Designing a minibinder against nucleoside diphosphate kinase

The target is nucleoside diphosphate kinase from Oleidesulfovibrio alaskensis: MAERTFAIIKPDATRRNLEGPILSVIQQNGLRVVAMKKMRLTREQAEGFYHVHKERPFFASLTDFMTSGPIVAMVLEGDNAVARWRELMGATNPENAAEGTIRRQFAEGLEANSVHGSDAAETAAFEMGYFFNAMEITG

The starting binder is: ESEEERIVRDLLREGRRRLRASGELRDVSYTVSEDDDGYISVFFYDRRGRPVLYVAYFRKRVFVQRYKR

Here is the predicted structure of the unmutated complex.
Amino acid sequence: MAERTFAIIKPDATRRNLEGPILSVIQQNGLRVVAMKKMRLTREQAEGFYHVHKERPFFASLTDFMTSGPIVAMVLEGDNAVARWRELMGATNPENAAEGTIRRQFAEGLEANSVHGSDAAETAAFEMGYFFNAMEITG
Amino acid sequence: ESEEERIVRDLLREGRRRLRASGELRDVSYTVSEDDDGYISVFFYDRRGRPVLYVAYFRKRVFVQRYKR
């Protein structure tokens, strides 16, 4: 049975028109895009997404970054999709990211690392439901 | 030294400075974490394992949070 995970192409990547190249890497590596939309988060939407960090002192800076430009939100499907997507993204710091990963190819730095992926099945479920209703996830 | 190692060193220095100023530096321990959203965190703990100070780095800024005793 195929697993699903949540993914974002972040504002630092959309600002550089990297949606196409990033989607190409995703689709060439055994992950299906089963939902996708480009949007600009409101501050309230970003705060809800990062609600687990609402008490952290960097919370406003994190939400400022994610509202600084458009994102592409996606649901990806594949075998072990949560783990596979995070492997394909590469290490958070692109200098440490393995060859062929998105961050090795495209990311500009630790904080401008192009993509987001859910860290576990529970967070994937929350994040997918936050962005997409069932009619938007087409399989 | 990698960028992450430099950032951690700077966060430790900042956290120790603040703990010294408040008389809380003796017998502290710490943990470091790096989040996939690109922030680095250092948690300082007293000798009983209770958190006393949190110092984080995100997008060239340092953030500080003290814990109630």

Every structure and binding effect described here is a computational prediction, not a measurement.

What happens when the starting binder, our first template, takes I7Y and D35T? The mutant is computed to be strongly unfavorable. Binder Ile7, in the helix, only grazes target Leu110, and binder Asp35, in the first strand, only grazes target Thr92. The mutant cannot be placed reliably on the target, and such faint contacts do not explain why.

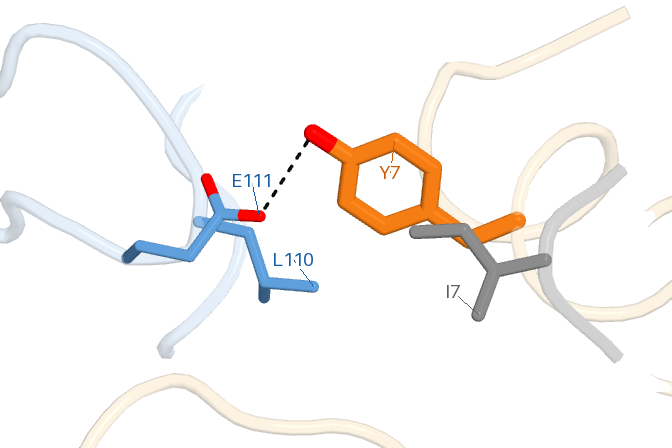
I7Y near target Leu110 and Glu111, with the old side chain gray, the new one orange and target residues blue. The close-ups each come from a single predicted structure, whose polar contacts are dashed; a bond that most other predictions lack is treated as absent in the text.

How do E4A and Y57M fare? They are inferior to the template by the score, with no dependable bound structure. The binder's helical Glu4 hydrogen-bonds to target Asn93 and Asn96, which alanine's methyl group cannot do. That loss may matter, though binder Tyr57, lightly touching target Glu111, changes too.

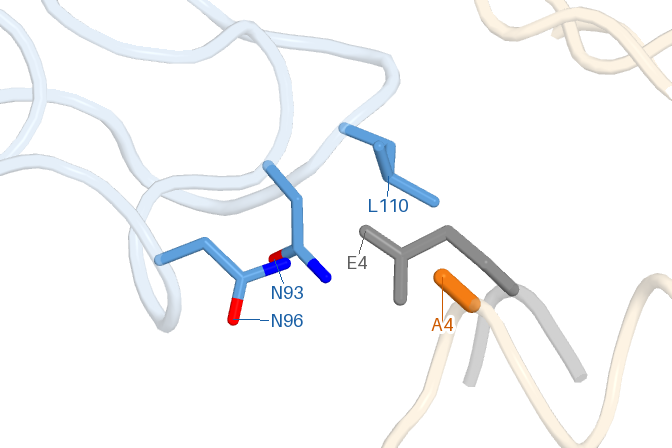
E4A with target Asn93, Asn96 and Leu110.

What if two aromatic strand residues become glutamine, through Y39Q and F58Q? The result is far inferior by the score. Binder Tyr39 hydrogen-bonds to target His53 and lies against target Phe58, while the binder's own Phe58 covers target Ser61, Leu62 and Phe65. The mutant's placement is uncertain, but flexible polar amides probably suit this largely nonpolar surface poorly.

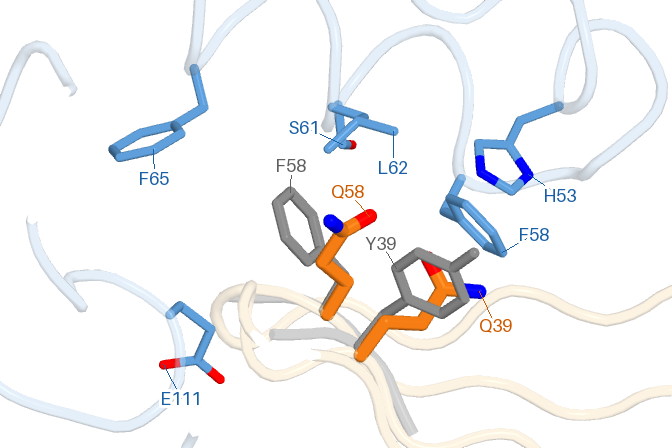
Y39Q and F58Q laid onto the template's pose, with target His53, Phe58, Leu62 and Phe65.

Do D35G and G38N make a difference? By the score they are about neutral, and the template stays. Binder position 35 still skims target Thr92. Where binder Gly38 hardly meets the target, Asn38 hydrogen-bonds to target Lys10 and Asn113 and the backbone of Leu110 and Glu111. Among other shifts, however, binder Asp37 loses its salt bridge to target Lys10, so gains and losses may cancel.

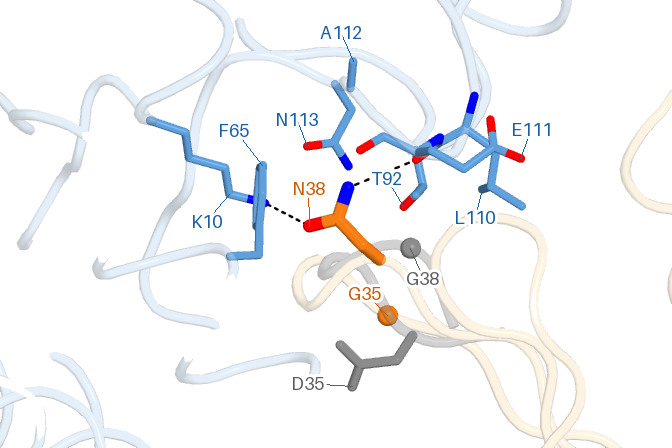
D35G and G38N with target Lys10, Thr92, Leu110, Glu111 and Asn113.

What comes of D37E and Y39W? This pair is computed to be strongly favorable, and the mutant becomes the template. In the binder's loop, Glu37 keeps aspartate's salt bridge to target Lys10 and contact with Tyr50, leaves Leu62, and adds a hydrogen bond to His116. Binder Trp39 gives up tyrosine's hydrogen bond to target His53 but spans Leu62 as well as His53 and Phe58. A longer acid and a broader ring plausibly fill the site better, though their contributions cannot be separated.

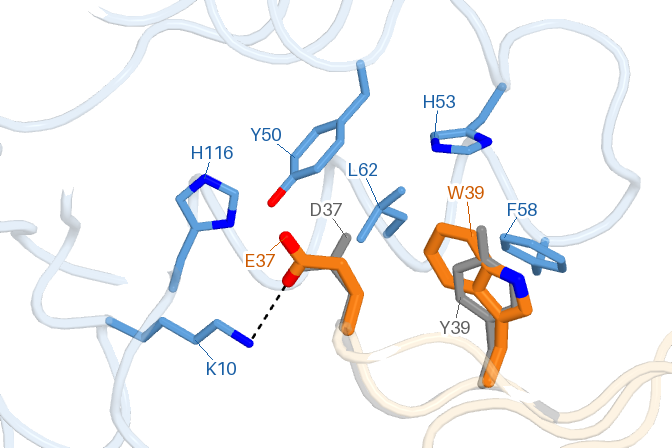
D37E and Y39W with target Lys10, Tyr50, His53, Phe58, Leu62 and His116.

How does this template respond to E37M and K60F? The mutant is far inferior by the score and has no trustworthy pose. Methionine offers length without charge, so it cannot replace binder Glu37's salt bridge to target Lys10. Binder Lys60 only brushes target Glu111, though removing a positive charge there could also contribute.

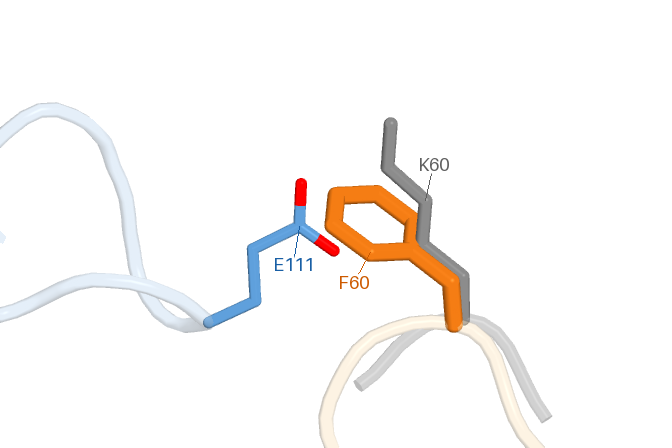
K60F laid onto the template's pose, beside target Glu111.

What do Y57M and K60G bring? Together they are computed to be highly unfavorable, leaving the binding geometry unresolved. Binder Tyr57 and Lys60 make only marginal contact around target Glu111, so the interface offers little explanation. The binder's own third strand and following loop may be disturbed.

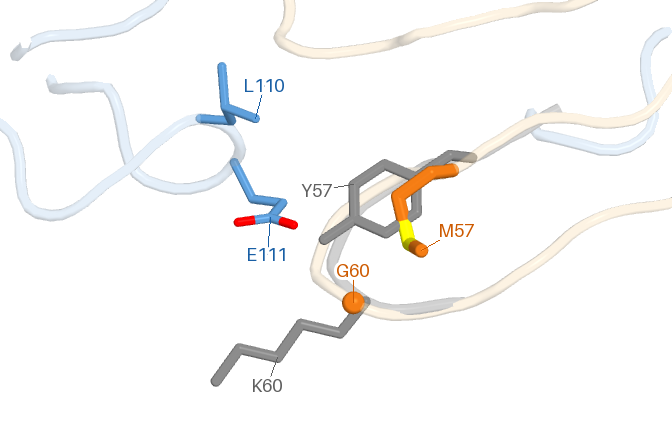
Y57M and K60G with target Leu110 and Glu111.

What about restoring tyrosine with W39Y while adding R59I? The score puts this mutant far below the template, and no reliable complex emerges. It removes binder Trp39's broad contact with target His53, Phe58 and Leu62. It also replaces the binder's loop residue Arg59, which rests on target Phe65 and Glu111 and hydrogen-bonds to the latter's backbone. Either change could be responsible.

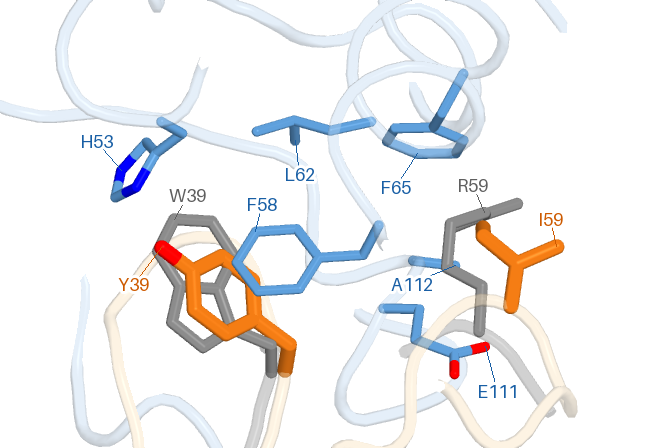
W39Y and R59I with target His53, Phe58, Leu62, Phe65 and Glu111.

How does W39Y do alongside D36Y? This too is computed to be strongly unfavorable. The binder's loop residue Asp36 forms salt bridges with target Arg86 and Arg103 and a hydrogen bond with Thr92. The new contacts are uncertain, but a bulky neutral ring seems a poor partner for those arginines, and tryptophan is lost as well.

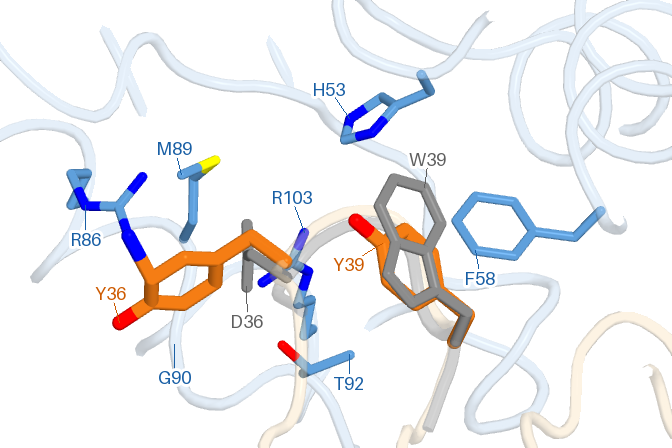
D36Y and W39Y with target His53, Phe58, Arg86, Thr92 and Arg103.

Where do E3D and E37Y lead? They give a far inferior design by the score, without a settled pose. Shortening binder Glu3 may cost its hydrogen bond to target Asn93. Tyrosine at binder position 37 has no charge to pair with target Lys10 and may crowd Tyr50 and His116.

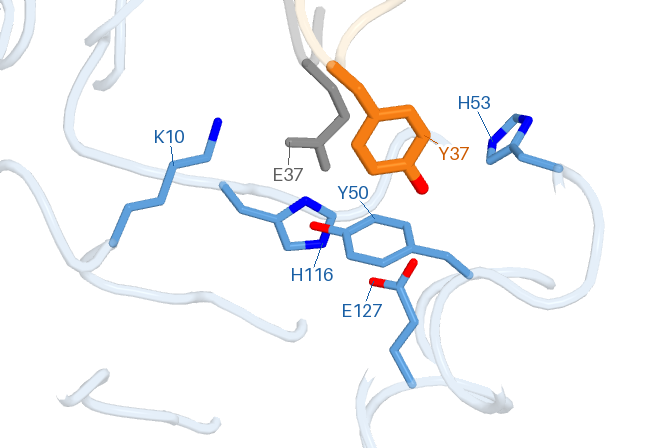
E37Y laid onto the template's pose, with target Lys10, Tyr50, His53 and His116.

What is the effect of G38R with Y54M? It is computed to be very unfavorable, and the binder's position becomes doubtful. Binder Gly38 sits near target Thr92 and Leu110, where arginine may be too large, although asparagine is accommodated in the starting binder. Methionine also removes the ring that binder Tyr54 lays against target Arg56, Pro57 and Phe58.

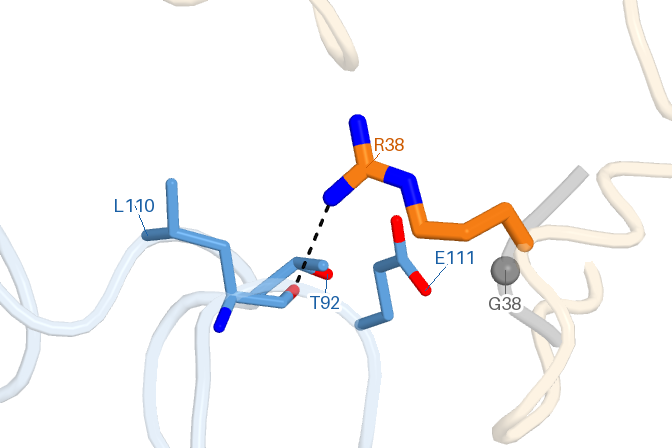
G38R with target Thr92, Leu110 and Glu111.

Suppose the mutations are Y54R and R61L? The mutant is much inferior by the score and yields no convincing complex. Replacing binder Tyr54 with arginine would put a positive charge near target Arg56 and remove aromatic packing on Pro57 and Phe58. Binder Arg61 scarcely reaches target Ser61 in this template, but its role is not isolated.

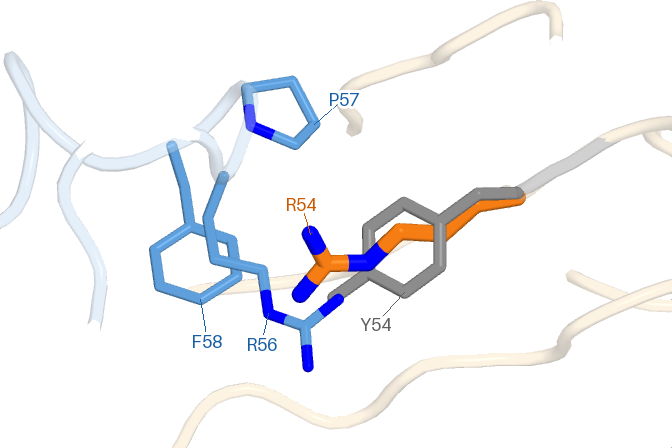
Y54R laid onto the template's pose, with target Arg56, Pro57 and Phe58.

How do D36P and F63V compare with the template? They are computed to be strongly unfavorable, with no secure placement. Proline cannot keep binder Asp36's salt bridges to target Arg86 and Arg103, and it restricts the loop's backbone. In the fourth strand, valine probably covers less of target Pro57, Phe58 and Ser61 than binder Phe63 does.

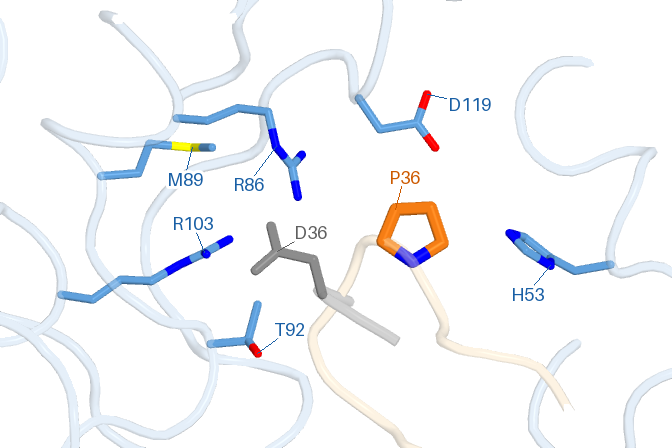
D36P with target Arg86, Met89, Thr92 and Arg103.

What if aliphatic side chains replace rings, through W39V and F58L? The outcome is far inferior by the score. Binder Leu58 retains the contacts with target Phe58, Ser61 and Leu62, but binder Val39 reaches only target Phe58, losing His53 and Leu62. Despite some new contacts elsewhere, the binder's acidic loop also loses its links to target Arg103 and His116. Nonpolar character alone seems insufficient, and ring size may help seat that loop.

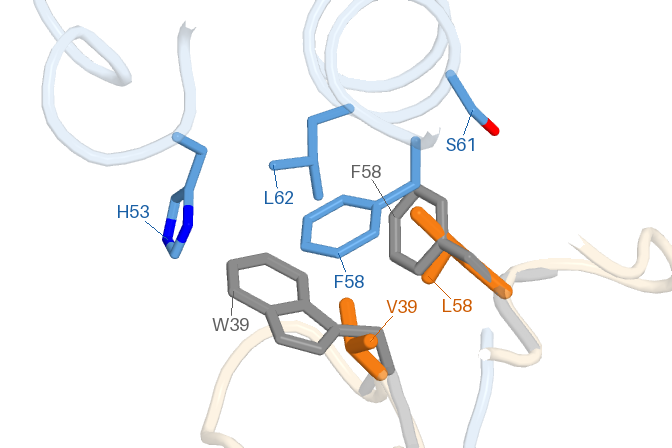
W39V and F58L with target His53, Phe58, Ser61 and Leu62.

What does G38R do when paired with F63W? The combination is computed to be highly unfavorable, and its contacts cannot be assigned with confidence. Both mutants carrying binder Arg38 fare badly, consistent with crowding near target Thr92 and Leu110. Whether binder Trp63 alone would suit target Pro57 and Phe58 remains open.

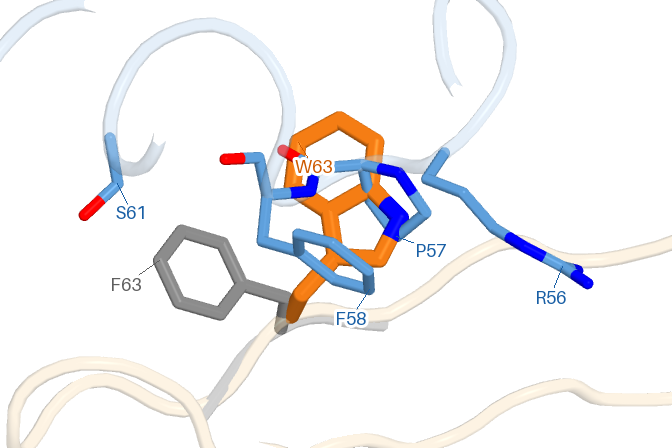
F63W laid onto the template's pose, with target Arg56, Pro57, Phe58 and Ser61.

How does the template take A56I and R61L? This mutant is far inferior by the score, and where it sits on the target is unclear. Binder Ala56, in the third strand, rests its small methyl group against target Phe58, a ring already flanked by the binder's aromatic residues. A branched isoleucine may not fit there without pushing those neighbors away. Binder Leu61, however, appears in both this and an earlier unfavorable mutant, so losing Arg61 may matter despite its slight contact with target Ser61.

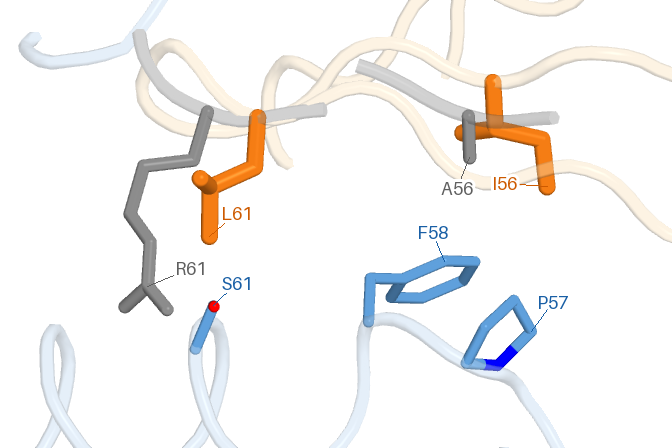
A56I and R61L with target Pro57, Phe58 and Ser61.

What follows from adding hydroxyl groups with F58Y and F63Y? The mutant is superior by the score and becomes the template. Binder Tyr58 keeps the packing on target Phe58, Ser61 and Leu62 and also reaches Glu111. Binder Tyr63 stays on target Pro57 and Phe58 but leaves Ser61, while binder Gln65 gains a hydrogen bond to target Glu55's backbone. Tyrosine may preserve ring packing while suiting the patch's polar rim, though this pair does not show which mutation matters more.

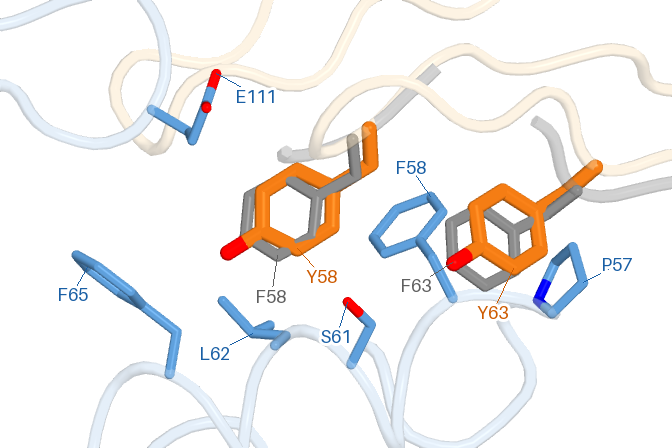
F58Y and F63Y with target Pro57, Phe58, Ser61, Leu62 and Glu111.

What if E37D and Y63F return two positions to their starting residues? The change is computed to be unfavorable. Binder Asp37 keeps the salt bridge to target Lys10 and the hydrogen bond to His116, but it loses both the packing and the hydrogen bond that Glu37 makes with target Tyr50 in this template. Binder Phe63 covers target Pro57 and Phe58 just as tyrosine does, while binder Gln65 loses its bond to target Glu55's backbone. Glutamate's extra reach may be useful, but the missing hydroxyl could also account for the decline.

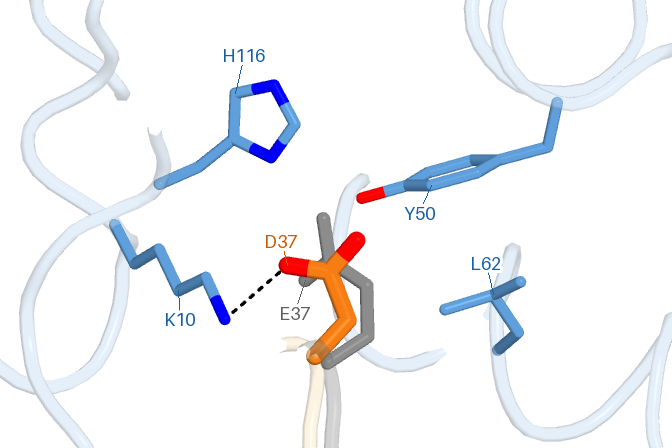
E37D with target Lys10, Tyr50, Leu62 and His116.

How do E3N and R59H turn out? By the score, the mutant is far inferior to the template. Binder Asn3 no longer places a negative charge near target Glu95, but it also lacks glutamate's hydrogen bond to target Asn93 and makes no lasting contact. Binder His59 still lies against target Phe65 and Glu111, trading arginine's hydrogen bonds to the side chain and backbone of target Ser61 for one to the backbone of Glu111. Binder Gln65 again loses its bond to target Glu55. Together, the lost hydrogen bonds plausibly outweigh the new one and the relief from charge repulsion.

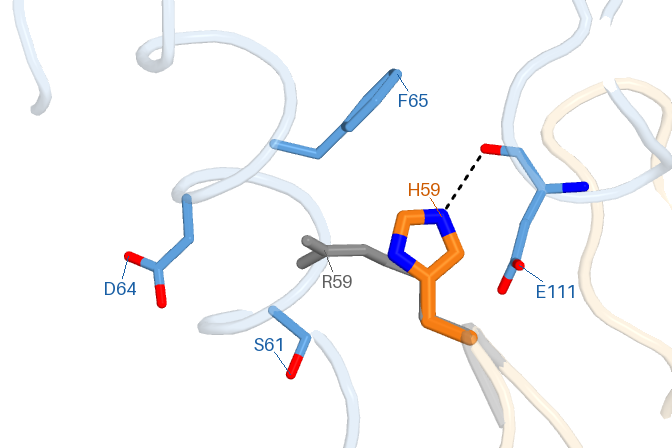
R59H with target Ser61, Asp64, Phe65 and Glu111.

The best design overall carries D37E, Y39W, F58Y and F63Y. It is far superior to the starting binder by the score, and its interface is predicted with confidence. Its sequence is: ESEEERIVRDLLREGRRRLRASGELRDVSYTVSEDDEGWISVFFYDRRGRPVLYVAYYRKRVYVQRYKR

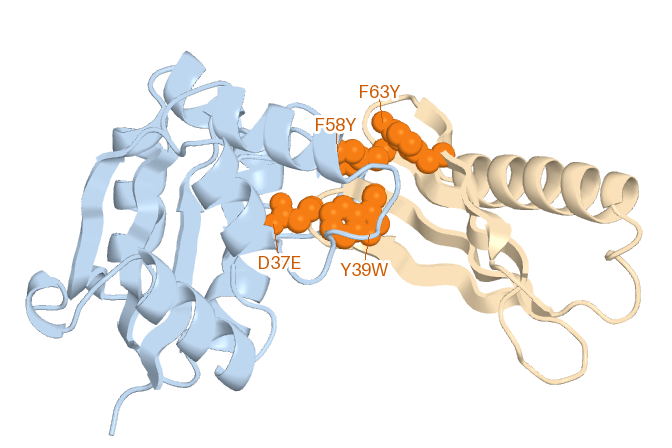
The whole final complex, with the target pale blue, the binder pale orange and the side chains that differ from the start as orange spheres.

What, then, does this target want from a binder? Because the mutations come in pairs, each preference is an inference. The predictions favor an acidic loop facing the target's basic residues. Aspartate at binder position 36 pairs with target Arg86 and Arg103, and glutamate at binder position 37 pairs with target Lys10 while reaching Tyr50 and His116. Beside them, binder position 38 appears to accept glycine or asparagine.

The predictions also favor a cluster of aromatic rings around target Pro57, Phe58 and Leu62: a broad tryptophan at binder position 39 and tyrosines at 54, 58 and 63, with a small alanine at 56 among them. At the edges, they favor long polar side chains that can hydrogen-bond, with binder Glu3 and Glu4 meeting target Asn93, binder Arg59 meeting target Ser61, and binder Gln65 meeting the backbone of target Glu55.

On the same evidence, the changes to avoid in the binder are removing the charge at 36 or 37, replacing the interface rings with aliphatic or flexible polar side chains, placing bulky residues at 38 or 56, and shortening the hydrogen-bonding residues at the edges. Even positions that hardly meet the target deserve care, since some mutants altered only there are computed to be strongly unfavorable.